# Reading the interface between a minibinder and an isochorismatase family protein

The target, an isochorismatase family protein from an unclassified Gilliamella, or possibly one domain of it: MIIFSTTDLHQKLQQHSVKQLVICGMMSHMYVDSTTRCANELGYQPILIHDACTTRDLEFNDEIIPAKKVHYSFMSALAGFAKVINCHEFIQKKID

The starting design, a 75-residue minibinder: DHHRPHEIFRVGGGMPFIIPMDKPSKASKVFVQGVKKIAKKYEELAKTKSDEEELKELEKDIEENEKKVEEAANQ

Here is the predicted structure of the unmutated complex.
Amino acid sequence: MIIFSTTDLHQKLQQHSVKQLVICGMMSHMYVDSTTRCANELGYQPILIHDACTTRDLEFNDEIIPAKKVHYSFMSALAGFAKVINCHEFIQKKID
Amino acid sequence: DHHRPHEIFRVGGGMPFIIPMDKPSKASKVFVQGVKKIAKKYEELAKTKSDEEELKELEKDIEENEKKVEEAANQ
């Protein structure tokens, strides 16, 4: 399910002329992933705060994929669609 | 002039948050720091595999973080 297409979020953001979106939260492999990619496809500039995102262990064909590997894999993939920074970098940005 | 509404959107069945912004504000920095702490708490809770009670605890933490954000925005 594409989050932007099933809510009025895109319309609200356009009404306020929003260009950049900061994305954080959980889960890295699920809604964080779909939200980031969809934001990029709609023309926003997503900024993903990777250490403010997390996920859980996944299982496929009886193989456990540890949460750390799941998280890094998705952050690596999402770097093609978003600027990926950490919380410290985000906090250091100047406030006018 | 920097009093754009700081709308924080929680989307989907999980807890992804979207903060619309062209430039970081004090309130948005407070929020992201709070989400980082919540994410770290989830990592510890998920090790015990007790999802429903732990998600309810995270909801309280999210509400507290939103209050801190409002306080920061009003300073």

The binder's second strand pairs, backbone to backbone, with target Q20, V22, C24 and M26. Its first strand reaches target I3 and L9, while its first helix lies across a surface running from target F90 and I91 to M26 and T54. All structures and binding effects here are computed; none is measured.

Each trial makes one change to the parent, the best design so far. Residues belong to the binder unless marked as the target's.

## The first helix and the loop before the strands

Trial 1. F31, in the first helix, only grazes target C24. What happens when F31V shrinks it?

Prediction: Computed binding goes down, and F31 stays. Valine has no steady target contact, which suggests that the ring fills useful space despite its light touch.

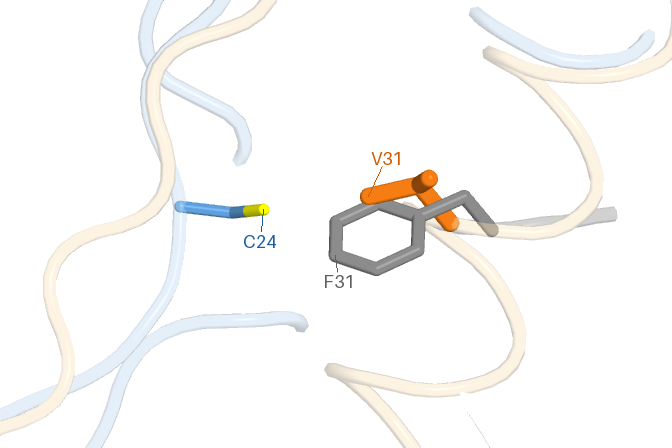
F31V beside target C24, with the old side chain in gray, the new one in orange and the target's residues in blue. Throughout, dashed lines are the polar contacts of just the one model drawn; some don't hold up in repeat predictions, and the text doesn't count them.

Trial 2. E7 sits in a loop with no lasting target contact. What does E7Y do?

Prediction: Predicted affinity is about the same, so the parent stands. Tyrosine finds no steady partner either, probably leaving its ring with little to contribute.

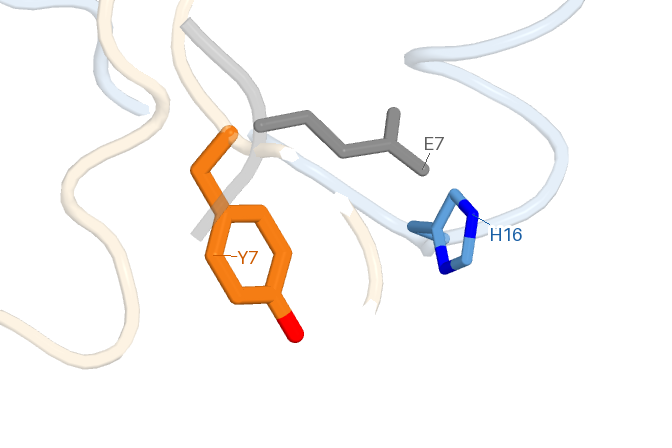
E7Y near target H16.

Trial 3. Y42, in the first helix, rests against target M26 and T54. How does Y42F, which removes only the hydroxyl, fare?

Prediction: The variant is predicted to bind far worse and is dropped. It cannot be placed reliably on the target, so there are no new contacts to interpret. The hydroxyl may supply a polar interaction, though the parent's contacts do not show one.

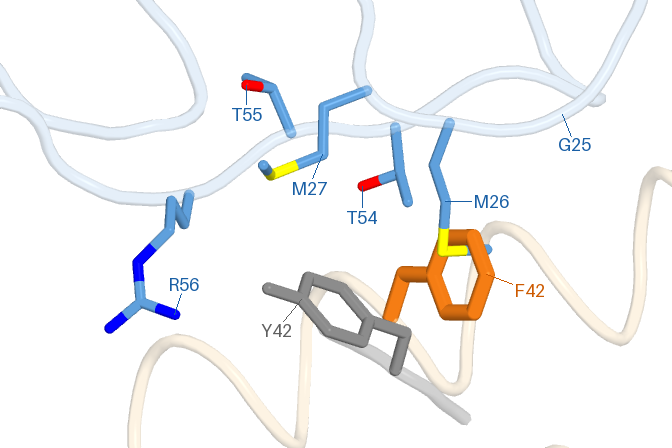
Y42F, laid onto the parent's pose, with target M26, M27, T54 and R56.

## The pairing strand and the far end of the helix

Trial 4. I19, in the second strand, meets target V22 through both its side chain and a backbone hydrogen bond. What follows from I19Y?

Prediction: Computed binding goes up, and I19Y joins the parent. The backbone bond remains while the side-chain contact goes. Elsewhere, F17 gains contact with target C24 and G25, and S28 with target F90, so the benefit may be indirect.

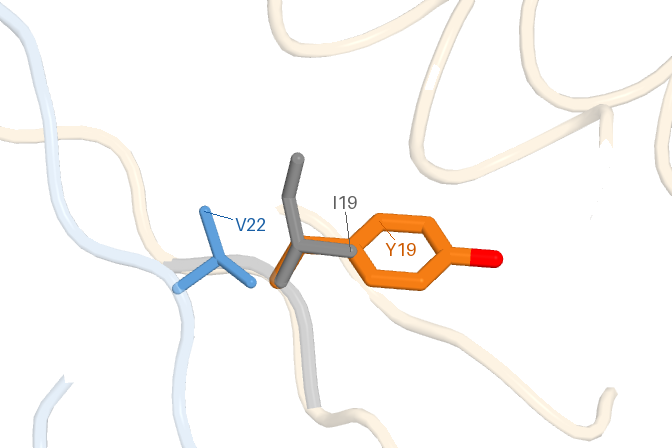
I19Y beside target V22.

Trial 5. Y42 now touches target M26, M27, T54 and T55 and hydrogen-bonds to target R56. What is the effect of Y42S, a hydroxyl without a ring?

Prediction: Predicted affinity is far lower, and Y42 stays. Serine hydrogen-bonds to target T54, but the binder shifts and F9 loses target L9. With phenylalanine also faring badly, this position seems to need both ring and hydroxyl.

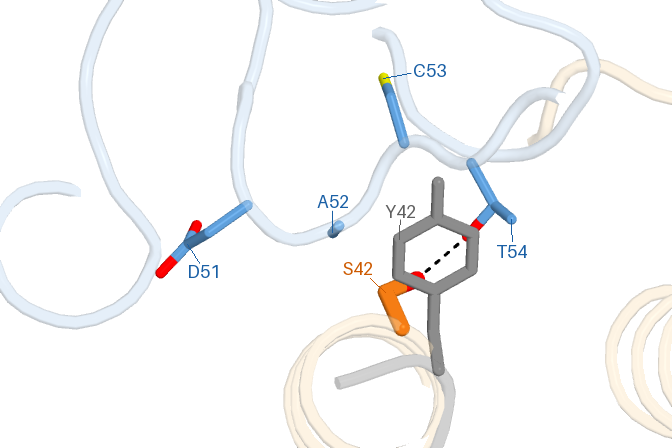
Y42S, with the parent laid onto the new pose, near target D51, A52, C53 and T54.

Trial 6. K49, in the loop after the first helix, makes a backbone hydrogen bond to target R56. What does reversing its charge with K49E do?

Prediction: The design is predicted to bind worse, so K49 remains. Glutamate might be expected to attract arginine, yet it makes no steady contact, and A46 also loses target R56. The change may unsettle the loop.

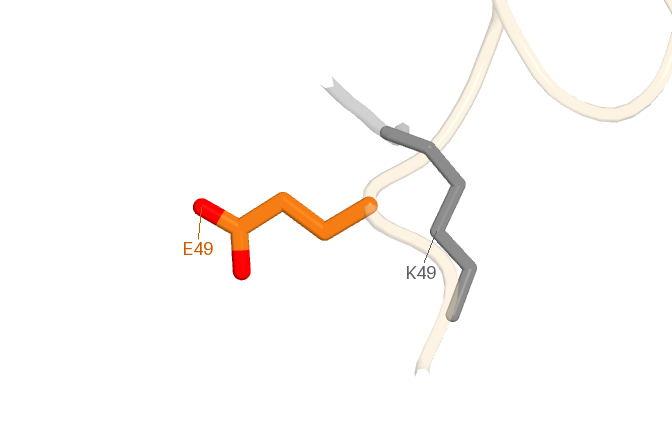
K49E, with no target residue near enough to draw.

## Helical positions facing target C24, R56 and I49

Trial 7. V35, in the first helix, lies against target C24. How does the larger side chain of V35F fare?

Prediction: Predicted affinity is higher, and V35F is carried forward. The ring still meets target C24, while F9 gains target K12 and L13. Phenylalanine probably fills the space between helix and target more completely.

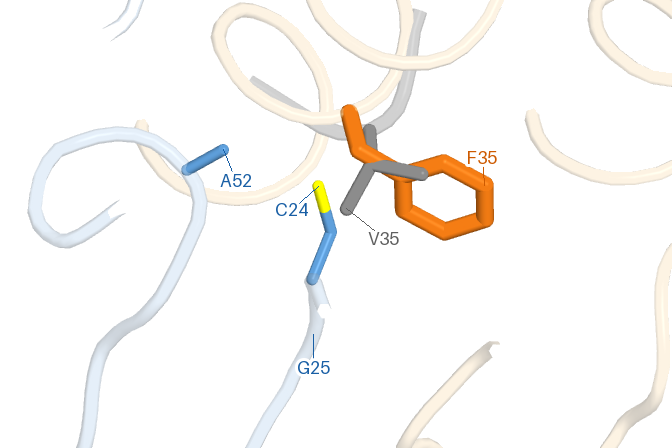
V35F with target C24, G25 and A52.

Trial 8. The binder's D51, in the second helix, forms a salt bridge with target R56. What happens when D51N removes the charge?

Prediction: Computed binding hardly moves, and the parent is kept. Asparagine only brushes target M27 and R56. The bridge appears to add little, as is common where water competes for charged groups.

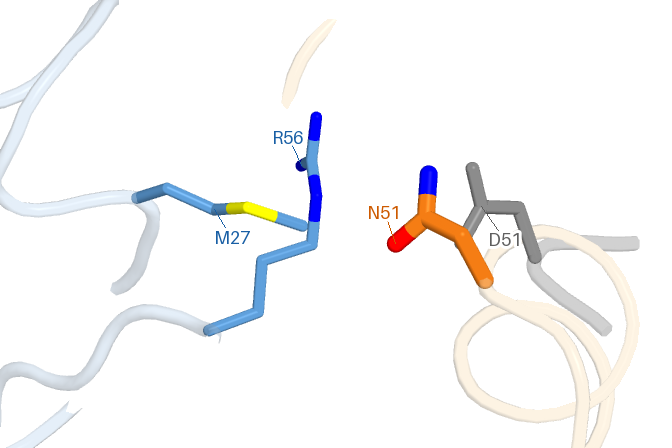
The binder's D51N with target M27 and R56.

Trial 9. V32, in the first helix, nestles among target I49, C87 and F90. What does V32G do?

Prediction: Computed binding goes down sharply, and V32 stays. Glycine keeps only faint contact with those residues and target A52. Removing the side chain probably leaves a hydrophobic cavity, and glycine may also weaken the helix.

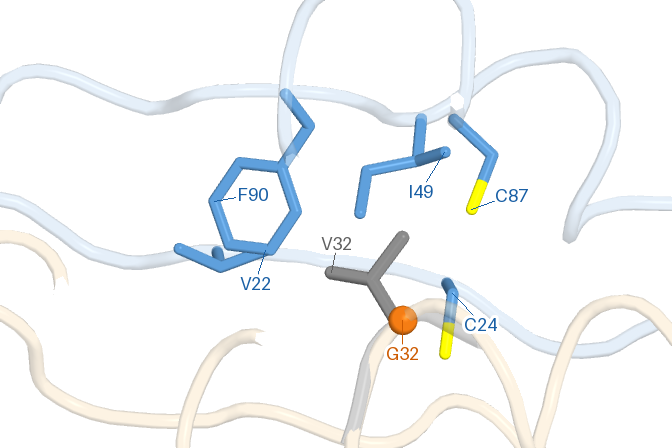
V32G among target V22, C24, I49, C87 and F90.

## Along the second strand

Trial 10. P16 touches target Y31 and V32. What comes of P16V?

Prediction: This variant is predicted to bind better and becomes the parent. Valine keeps those contacts and adds target T35, while F17 gains target G25. Both the extra hydrophobic contact and valine's greater ease in a strand may contribute.

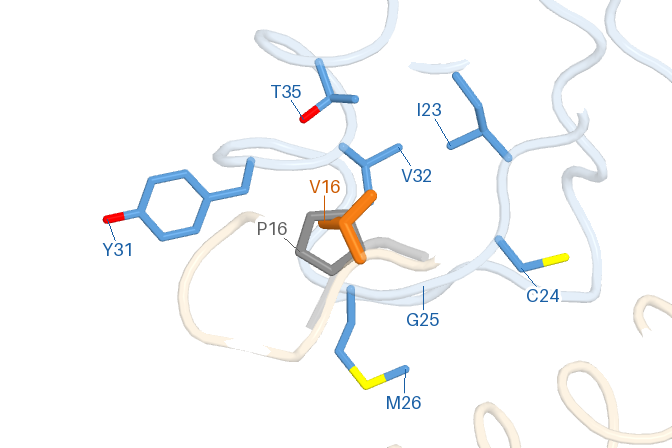
P16V with target G25, M26, Y31, V32 and T35.

Trial 11. Y19 holds target V22 through a backbone hydrogen bond. What happens when Y19L replaces the ring with an aliphatic side chain?

Prediction: Predicted affinity is essentially unchanged, so Y19 stays. Leucine preserves the backbone bond. The earlier gain therefore seems not to require a ring. Tyrosine and leucine both lack isoleucine's branch next to the backbone, but the contacts do not establish that as the cause.

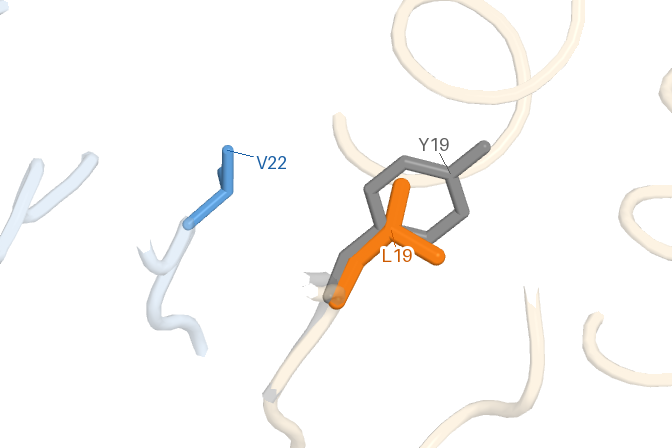
Y19L beside target V22.

## The helical face and its rim

Trial 12. V32 still sits against target I49, C87 and F90. How does enlarging it with V32F turn out?

Prediction: Predicted affinity is much lower, and the change is discarded. The ring touches target V22, C24, I49 and F90, but F9 loses target K12, L13 and H16. Excess bulk may pry another part of the interface away. Taken with glycine, this suggests a pocket sized for something like valine.

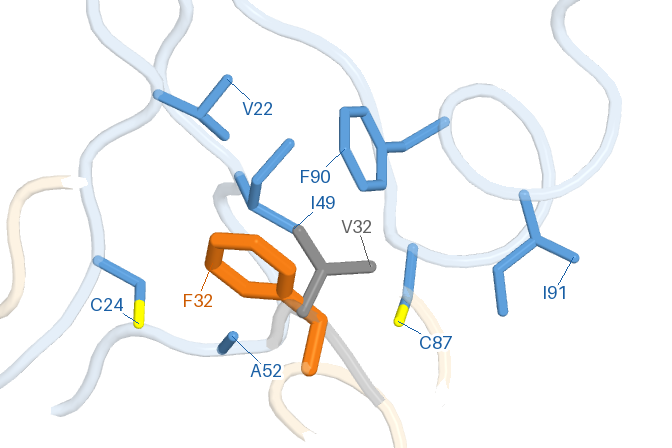
V32F among target V22, C24, I49, C87 and F90.

Trial 13. A39, further along the first helix, contacts target A52 and T54. What is the effect of A39K?

Prediction: The variant is predicted to bind much worse, so A39 remains. Lysine adds target C53, but F9 again loses target K12, L13 and H16. A long, charged side chain probably cannot fit here without disturbing how the binder sits.

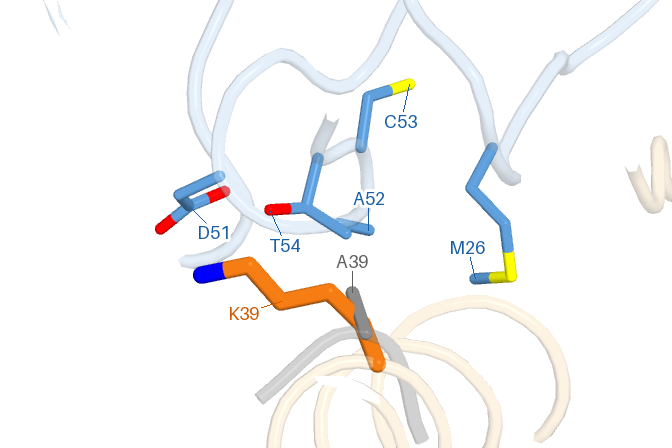
A39K with target A52, C53 and T54.

Trial 14. A46, near the end of the first helix, touches target R56 and makes a backbone hydrogen bond to it. What does A46L do?

Prediction: Computed binding stays level, and the parent stands. Leucine meets target M27 instead, while A39 and Y42 lose target T54. The gains and losses may cancel.

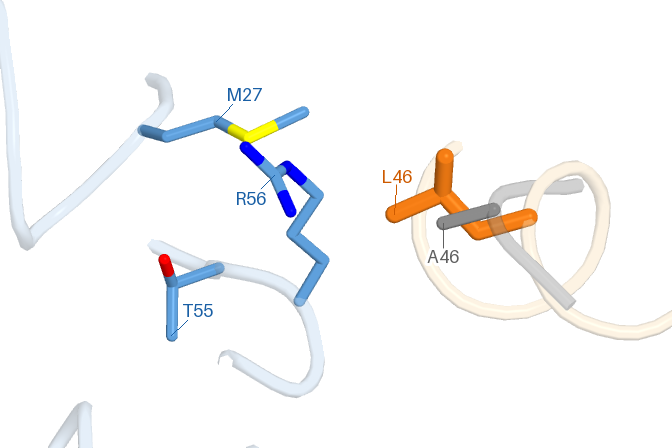
A46L with target M27, T55 and R56.

Trial 15. K26, near the start of the first helix, makes glancing contact with target I95. What follows from K26F?

Prediction: The design is predicted to bind about as well, and K26 is retained. Phenylalanine also just skims target I95, probably burying too little surface to matter.

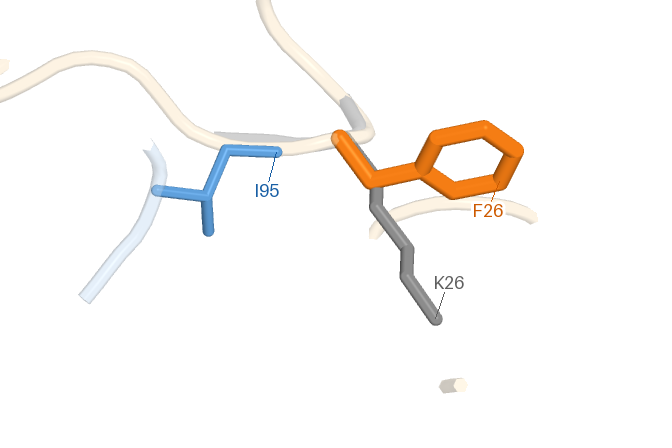
K26F near target I95.

Trial 16. E54, in the second helix, forms a salt bridge with target R56. What happens when E54D shortens it?

Prediction: There is little change in predicted affinity, so E54 stays. Aspartate has no steady target contact, suggesting that this bridge, too, can be spared on its own.

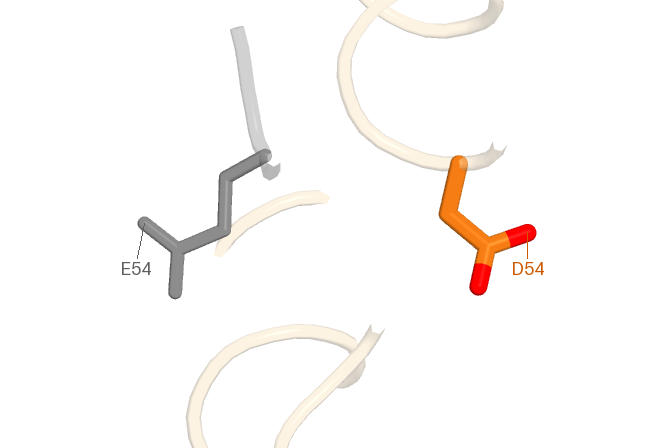
E54D, with the parent laid onto the new pose and no target residue near enough to draw.

Trial 17. K29, in the first helix, hydrogen-bonds to the backbone of target I91 and K93 and leans on target I91 and I95. How does K29V fare?

Prediction: Computed binding holds steady, and the parent is kept. Valine retains only the side-chain contact with target I91. The lost hydrogen bonds may be worth little more than those water can provide.

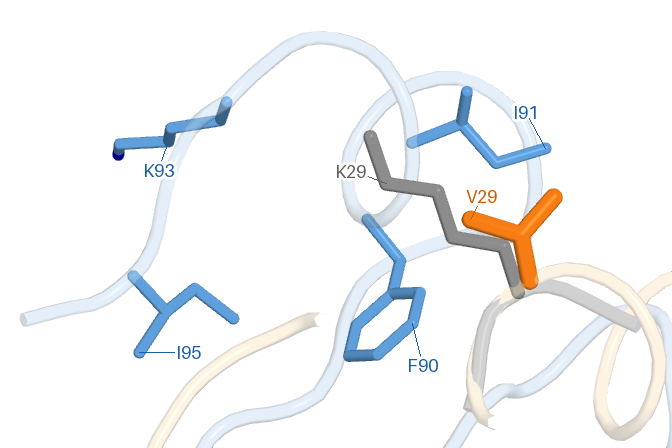
K29V with target F90, I91, K93 and I95.

## Where the second strand meets the loop

Trial 18. P20, in the second strand, rests on target L13. What does P20D do?

Prediction: Computed binding goes down steeply, and P20 stays. Aspartate touches target V18 instead, and K29 loses its hydrogen bonds to the target's backbone. Since K29V gives up those bonds at no clear cost, the likelier problem is a charge against a hydrophobic patch, or the loss of proline's rigidity.

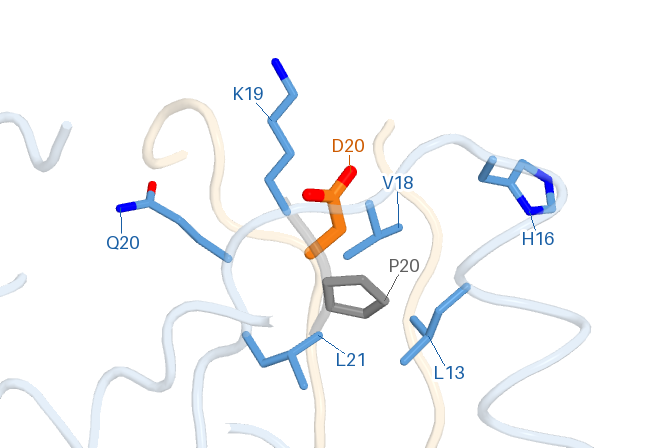
P20D with target L13, H16, V18 and L21.

Trial 19. D22, in the loop after that strand, contacts target V18. What comes of lengthening it with D22E?

Prediction: Predicted affinity is much the same, and the change is not kept. Glutamate makes only light contact with target H16, S17 and Q20, so the exact reach of this acid seems unimportant.

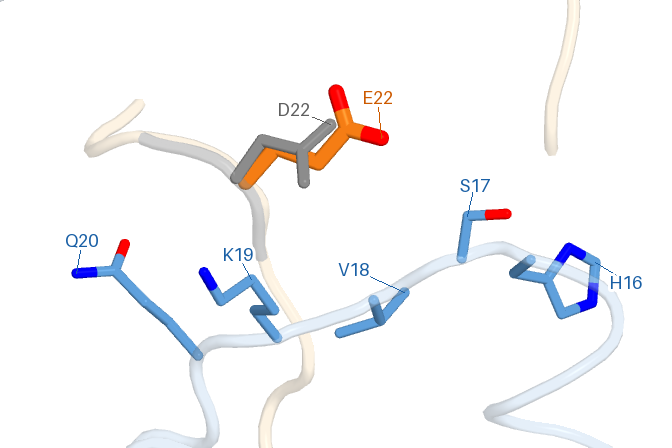
D22E with target H16, S17, V18 and Q20.

## The whole interface

The best design carries I19Y, V35F and P16V and is predicted to bind far better than the start, with a confidently modelled interface.

Its sequence: DHHRPHEIFRVGGGMVFIYPMDKPSKASKVFVQGFKKIAKKYEELAKTKSDEEELKELEKDIEENEKKVEEAANQ

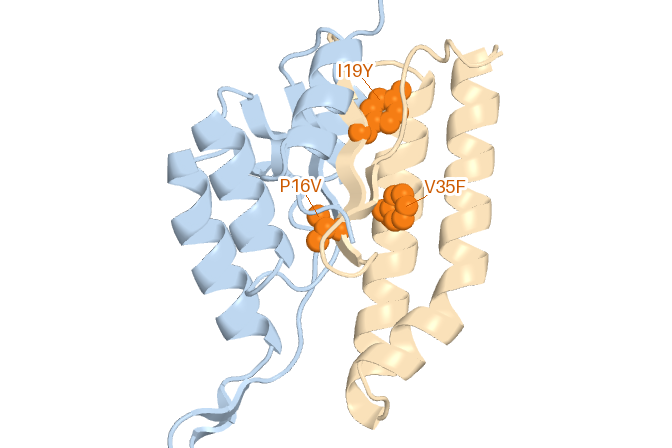
The final complex, with the target in pale blue, the binder in pale orange and side chains that differ from the start as orange spheres.

## What this target wants from a binder

The predictions favor a strand paired with the target's backbone from Q20 to M26, supported by hydrophobic side chains. They prefer valine to proline at binder position 16, tyrosine or leucine at 19, and proline to aspartate at 20. Contact between F9 and target K12 and L13 accompanies the better designs, though no trial changes F9 itself.

On the first helix, they favor a close match of size: phenylalanines at 31 and 35 near target C24, valine at 32 against target I49, C87 and F90, a small alanine at 39, and tyrosine at 42 beside target M26 and T54. Positions 7, 22, 26, 29, 46, 51 and 54 each tolerate the change tried, without a predicted gain.

By these predictions, the things to avoid are shrinking F31, removing or greatly enlarging the side chain of V32, putting lysine at 39 or an acid at 20 or 49, and stripping Y42 of either its ring or its hydroxyl.